# Editing a nanobody against GEO12048p1

The target, GEO12048p1 from Schizophora (possibly one domain of it): MQEAETDPKRTKSYVEEVFRKVQEKPGVEDILIMNHSGVPVKTSMDRQEGLQYACLYDNLREKCQAFLSKMEPAQNLTLLRVRTKYHEVLITPDAKITVLVVQNAKDTFLNIKG

The starting nanobody: QVQLQESGGGLVQAGDSLRLSCTTSGSTVSFSFNGWFRQAPGEEREFGASIYRSGNIDYADSVKGRFTISRDNAKNTVYLQMNSLKAEDTAVYYCAARDPGGLYGGDRKDYWGQGTQVTVSS

Predicted structure:
Amino acid sequence: MQEAETDPKRTKSYVEEVFRKVQEKPGVEDILIMNHSGVPVKTSMDRQEGLQYACLYDNLREKCQAFLSKMEPAQNLTLLRVRTKYHEVLITPDAKITVLVVQNAKDTFLNIKG
Amino acid sequence: QVQLQESGGGLVQAGDSLRLSCTTSGSTVSFSFNGWFRQAPGEEREFGASIYRSGNIDYADSVKGRFTISRDNAKNTVYLQMNSLKAEDTAVYYCAARDPGGLYGGDRKDYWGQGTQVTVSS
């Protein structure tokens, strides 16, 4: 896992805290935290998977923000949710980082009652 | 070929502890989910515990506080520590794993072990 470059101790501490908090939420399969340049800084994914998620989803986030800047110039993107059959990807930019969460979209594999 | 193998089942007394192991062989696949399920005779298979690749852990209400799931990636093994066992915990215990599939075209695939019997006598 690559550390952030500019103030690594303080940024590393913040990233660790965010990762821990997100990790505690129910149904979170994977977490990817990236800086505002779209570079992964901490992830539960395999390295190649994390790089591909970062590349593709940060590009999607950029395009969505560009769209909103034309539709609602005074607003910023706070949450992008992409839902497919088995997964939901939540992308939450904040002041320091972008947090990407992969969570279950109501898993039919297990068909659990309990 | 990916195979999951449970071990550690057996006959124990109520109040005892038992640790189950689920070892994966035949693949270097990184699973997004590992879990334990159980099936008592005449009943449907029910969820027991899960651990996601993120580290998120969940338990069925019936086992919260008594069971602990953990994972040792170096050994490709997932554990279920079962404490304060009760007669109603008697079941065949199955481990399960999920390969989420990839952005690169792999289908999502779920794997199950053969099961290990746990019997708790009162």
């Amino acid at each position: 896992m690559q550390e952030a470059e500019t103030d690594p101790k303080r940024t590393k501490s913040y990233v660790e805290e965010v990762f821990r908090k997100v990790q505690e939420k129910p149904g979170v399969e994977d977490i990817l935290i990236m800086n505002h340049s779209g570079v992964p800084v901490k992830t539960s994914m395999d390295r190649q998977e994390g790089l591909q998620y970062a590349c593709l989803y940060d590009n999607l986030r950029e395009k969505c923000q560009a769209f909103l800047s034309k539709m609602e110039p005074a607003q910023n993107l706070t949450l992008l949710r992409v839902r497919t059959k088995y997964h939901e990807v939540l992308i939450t930019p904040d002041a320091k980082i972008t947090v990407l969460v992969v969570q279950n979209a109501k898993d039919t594999f297990l068909n659990i009652k309990g | 070929q990916v195979q999951l193998q449970e071990s550690g089942g057996g006959l124990v007394q109520a109040g005892d502890s038992l640790r189950l192991s689920c070892t994966t062989s035949g693949s270097t696949v990184s699973f997004s989910f590992n879990g334990w399920f159980r099936q008592a005779p005449g009943e449907e298979r029910e969820f027991g515990a899960s651990i996601y690749r993120s580290g998120n852990i969940d338990y069925a209400d019936s086992v919260k506080g008594r069971f602990t799931i953990s994972r040792d990636n170096a050994k490709n093994t997932v554990y279920l520590q079962m404490n304060s066992l009760k007669a109603e915990d008697t079941a065949v215990y199955y481990c399960a794993a999920r390969d989420p599939g990839g952005l690169y075209g792999g289908d999502r695939k779920d794997y199950w072990g053969q099961g290990t019997q746990v019997t708790v006598s009162s």

The site combined a loop and strand at target P26–I31, acidic D46 and E49, a helical face around Y53, and a patch near Y86 and F109. The nanobody's CDR2 lay along the strand, while CDR3 reached Y53 and Y86. Numbering is sequential along each chain, rather than by antibody convention.

All structures and outcomes here were computed, and none was tested experimentally. Each mutant was built on the incumbent, the best design so far, and compared with it.

## 1. F33A, L103P

This pair was predicted to improve binding and became the incumbent. In CDR1, alanine gave up F33's packing against target F109 and L110. In CDR3, proline kept the contact with target Y53 and added Q52, perhaps while stiffening the loop. Binder R108 also gained a salt bridge to target E29.

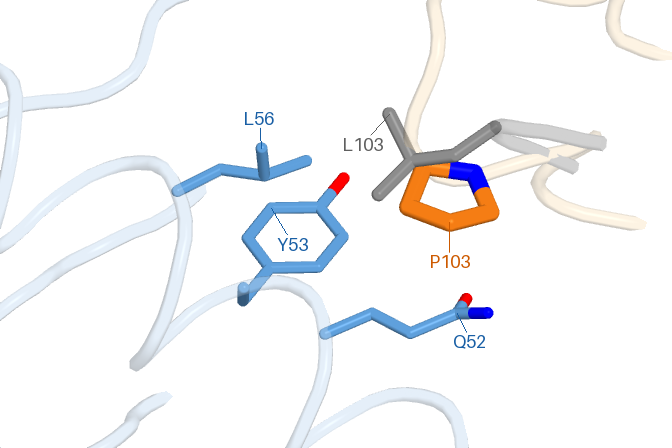
L103P beside target Q52, Y53 and L56, with the old side chain gray, the new one orange and the target blue. These views use one predicted model apiece and draw its polar contacts as dashes; a bond that most other predictions lack is treated as absent in the text.

## 2. Y52F, G55V

Computed binding went down. Without its hydroxyl, binder F52 lost the hydrogen bond to target N104, and binder R108's bridge to target E29 disappeared too. New packing, of F52 on target F109 and V55 on target Q23, apparently did not compensate.

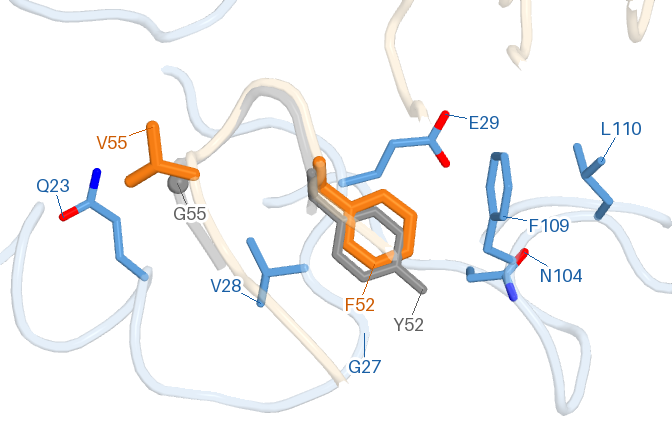
Y52F and G55V near target Q23, E29, N104 and F109.

## 3. S30M, R53G, S54G, G55L

The mutant was far inferior by the score and could not be placed reliably. Binder R53 had formed salt bridges with target D30, D46 and E49, while S54 had hydrogen-bonded to Q23, V28 and E29. Glycine offers neither charge nor hydroxyl, a plausible cause, though S30M also removed a partner for target D46.

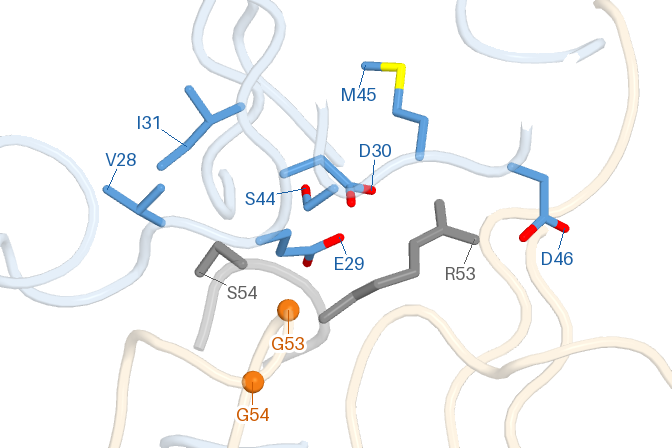
S54G and R53G overlaid on the earlier pose, near target V28–I31 and D46.

## 4. N34D, S50I, R98W, P103Y

The modelled interface deteriorated sharply, leaving no dependable pose. Binder R98 had paired with target E29, which neutral tryptophan cannot do by charge. Tyrosine also replaced the compact proline against target Q52 and Y53. The other two positions had made no stable contact.

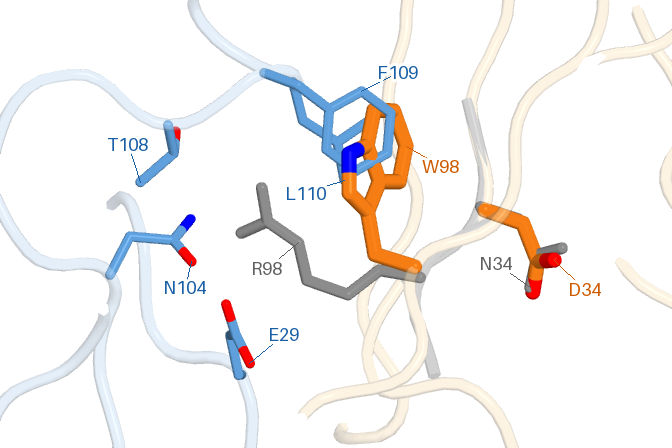
R98W and N34D overlaid on the earlier pose, near target E29, N104 and F109.

## 5. F31P, N56G

Computed binding went up, making this the new incumbent. Glycine surrendered binder N56's hydrogen bonds to the backbone of target Q23, K25 and G27, but binder D58 now lay against P26 and bonded to G27's backbone. The smaller residue may have let CDR2 settle differently. Position 31 held no lasting contact before or after.

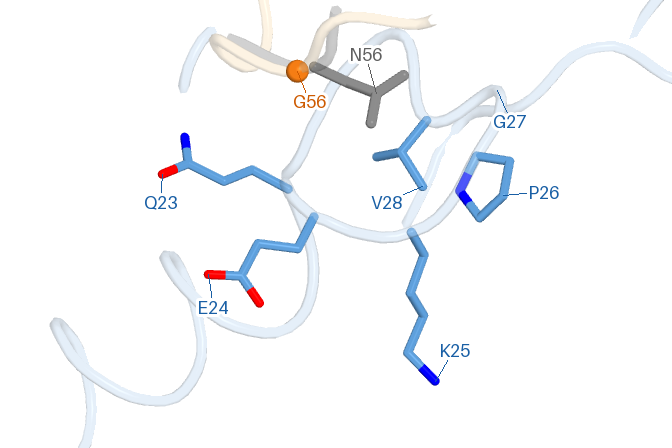
N56G beside target Q23–V28.

## 6. Y52M, P103A

These edits were predicted to impair binding. Methionine kept target V28 and E29 but lost G27, and alanine kept Q52 but lost Y53. Binder D58 also let go of the target loop. Both original rings may have fitted their surfaces more fully.

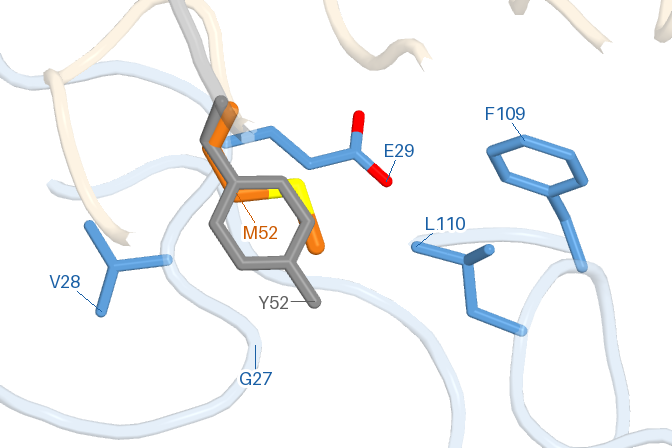
Y52M near target G27, V28 and E29.

## 7. Y52F, S54E

Computed binding fell steeply, and the pose shifted. Binder E54 merely rested on target G27, without serine's hydrogen bonds, while F52 moved to target N104, K106 and F109. A longer, negative side chain probably sat poorly beside target E29 and D30.

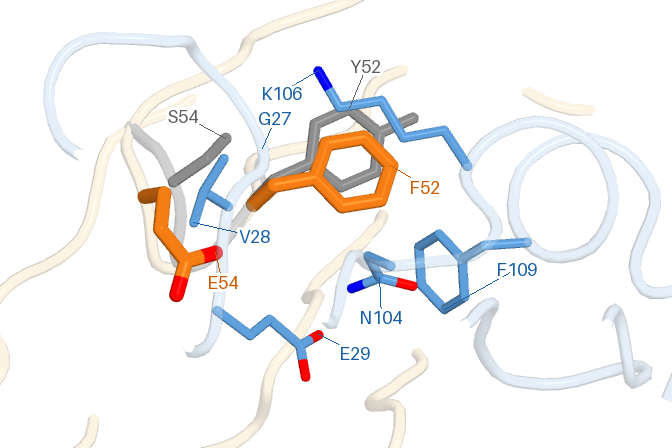
S54E and Y52F near target G27–E29, N104 and F109, with the old binder overlaid on the new pose.

## 8. S54H, R98F

This mutant was far inferior by the score, with no trustworthy placement. Histidine may have been too large for serine's niche against target V28, D30 and I31, and phenylalanine removed a positive partner for target E29. Either could have been enough.

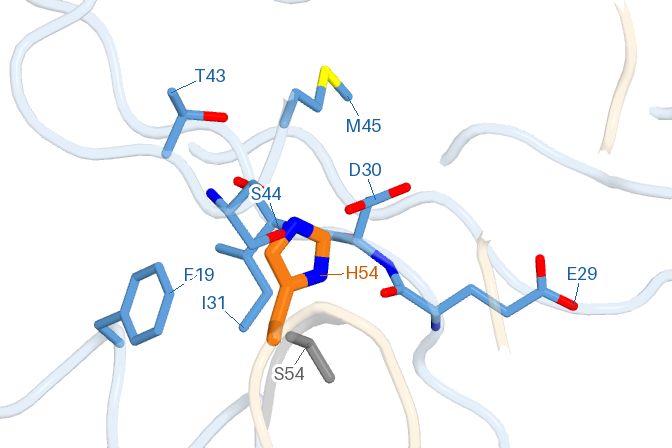
S54H overlaid on the earlier pose, near target F19 and E29–I31.

## 9. S32G, D58L

The modelled interface deteriorated badly. Glycine lost binder S32's hydrogen bond to target E29. Leucine, whose side chain cannot hydrogen-bond, lost D58's link to target G27 and only grazed P26. Binder G102 gained a backbone bond to target Y53, seemingly a poor exchange.

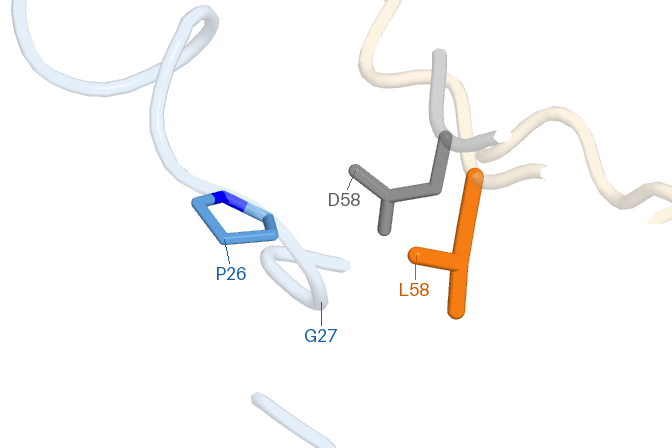
D58L beside target P26 and G27.

## 10. S32R, Y52L

The pair was predicted to impair binding severely. Yet binder R32 formed salt bridges with target D30 and E49, and L52 touched the same residues as tyrosine had. Elsewhere, binder D58 released target P26 and G27, and R108 lost a hydrogen bond to target H87. The contacts explained the size of the drop only partly.

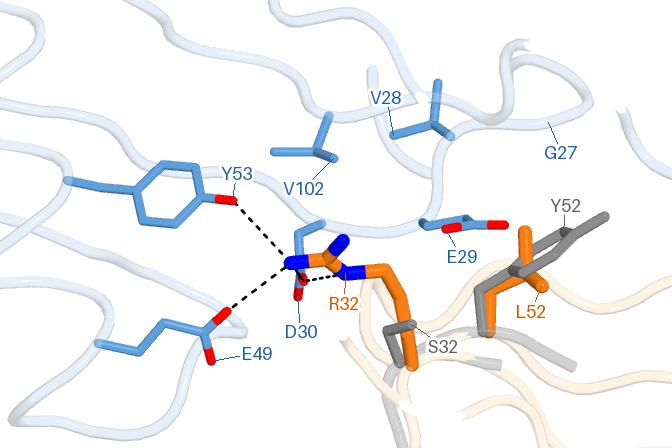
Y52L and S32R near target G27–D30, E49 and Y53.

## 11. A33F, G56N, D58N, P100G

Computed binding dropped a long way. Restored N56 again bonded to the target backbone, but N58 lost aspartate's hold on target P26 and G27. Binder position 33 touched target F109 either way, and position 100 only brushed E49, though glycine may have loosened CDR3.

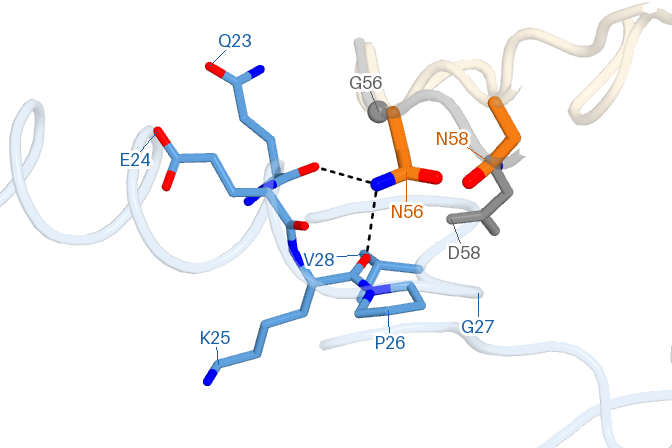
G56N and D58N along target Q23–V28.

## 12. Y52H, R98L, P103D, D110Y

The result was far inferior by the score, and its pose was uncertain. Leucine removed binder R98's charge from target E29. Histidine altered the ring lying on target G27–E29, and aspartate put a charge where proline had met target Y53. Binder D110 had lacked a consistent partner.

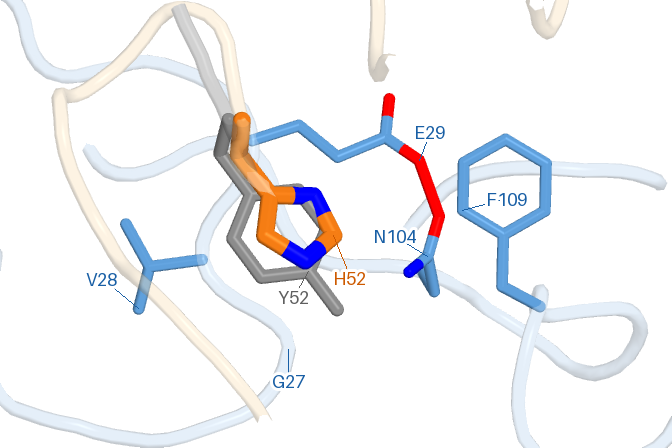
Y52H near target G27–E29, N104 and F109.

## 13. S30T, N34M, A96S, G106D

The modelled interface improved, and this mutant took over as incumbent. Threonine preserved serine's hydrogen bond to target D46, S96 still only skimmed target F109, and M34 and D106 made no stable contact. The benefit may have been indirect: binder P103 gained a backbone bond to target Y57, and R108 traded its bond to target H87 for bonds to N104 and Y86's backbone.

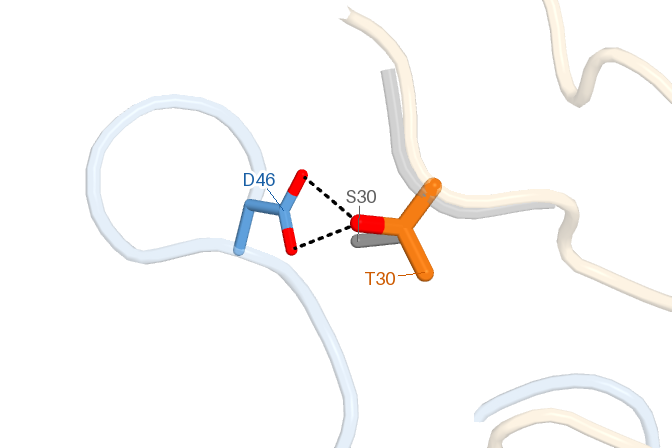
S30T beside target D46.

## 14. G56P, R98N, Y104F, G105F

Predicted binding went down sharply, and no convincing pose emerged. Asparagine could not reproduce binder R98's salt bridge to target E29. Replacing the glycines near target Q23 and H87 may also have strained the loops, whereas F104 retained a ring like the one that had met target L56.

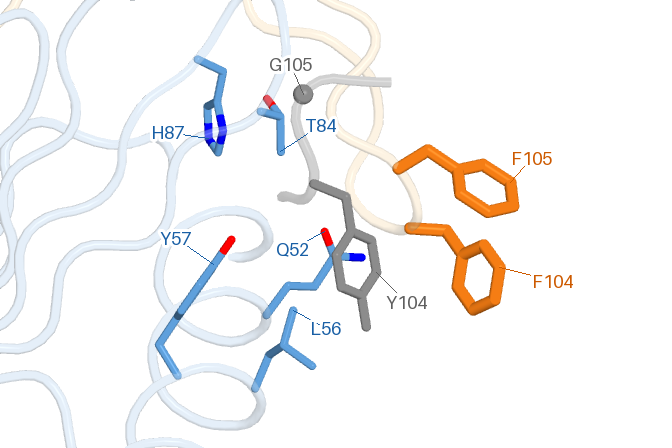
Y104F and G105F overlaid on the earlier pose, near target L56, Y57 and H87.

## 15. G35P, D58E

These edits were predicted to impair binding greatly. Glutamate kept the charge but scarcely met target P26 and G27, suggesting that aspartate's length mattered. Proline lost a faint contact with target F109 and may have distorted the binder's backbone. Binder R108 lost its bonds to target E29, Y86 and N104.

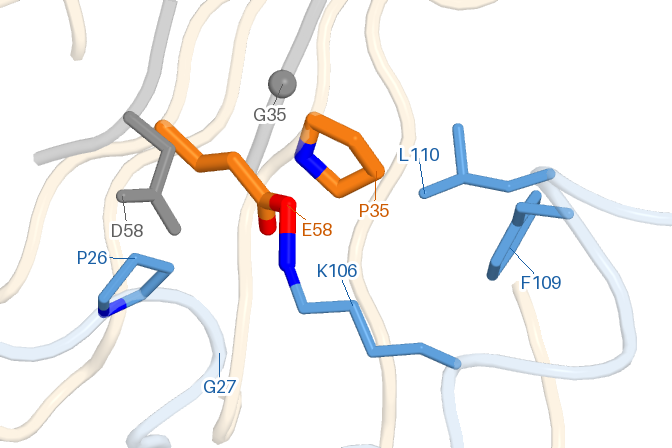
D58E and G35P near target P26, G27 and F109.

## 16. Y52F, S54D, R98K, R108L

The modelled interface deteriorated drastically, with no reliable pose. Beside target E29 and D30, aspartate added negative charge, while leucine removed binder R108's positive charge and hydrogen-bonding tip. Lysine kept R98's charge, but its effect, like that of F52, could not be separated from the rest.

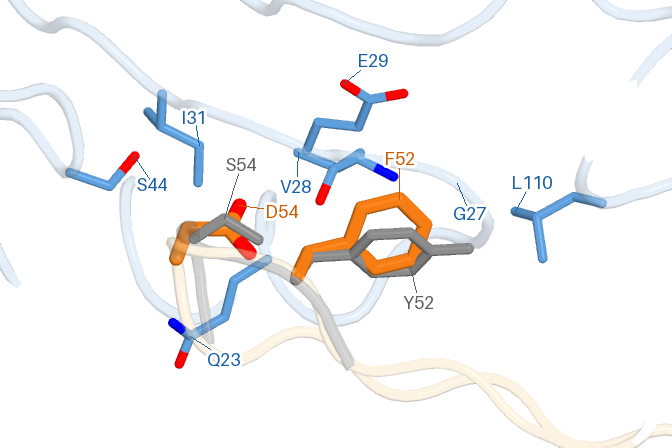
S54D and Y52F overlaid on the earlier pose, near target Q23 and G27–I31.

## What this target wants

The best design was mutant 13, far superior to the start by the score and with a confidently modelled interface. It carried S30T, F31P, F33A, N34M, N56G, A96S, L103P and G106D.

Its sequence: QVQLQESGGGLVQAGDSLRLSCTTSGSTVTPSAMGWFRQAPGEEREFGASIYRSGGIDYADSVKGRFTISRDNAKNTVYLQMNSLKAEDTAVYYCSARDPGGPYGDDRKDYWGQGTQVTVSS

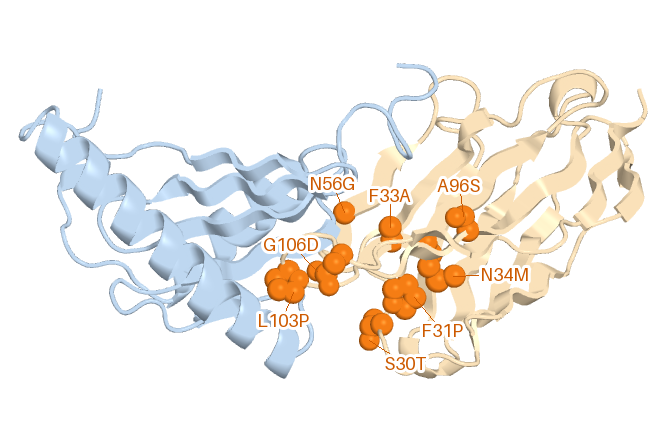
The final complex, with the target pale blue, the binder pale orange and side chains that differ from the start as orange spheres.

The predictions favor positive charge facing the target's acids: binder R53 against D30, D46 and E49, and binder R98 and R108 against E29. They favor small hydroxyl side chains at binder positions 30, 32 and 54, serving target D46, E29 and the strand's backbone, respectively. Binder Y52 and D58 suited the target's P26–E29 stretch, with glycine at binder position 56, while binder P103 and Y104 covered the helix around target Y53 and L56.

They argue against bulk or negative charge at binder position 54, and against replacing Y52, D58 or R98, even with close relatives. Because edits always came in groups, these preferences are inferences from patterns rather than isolated effects.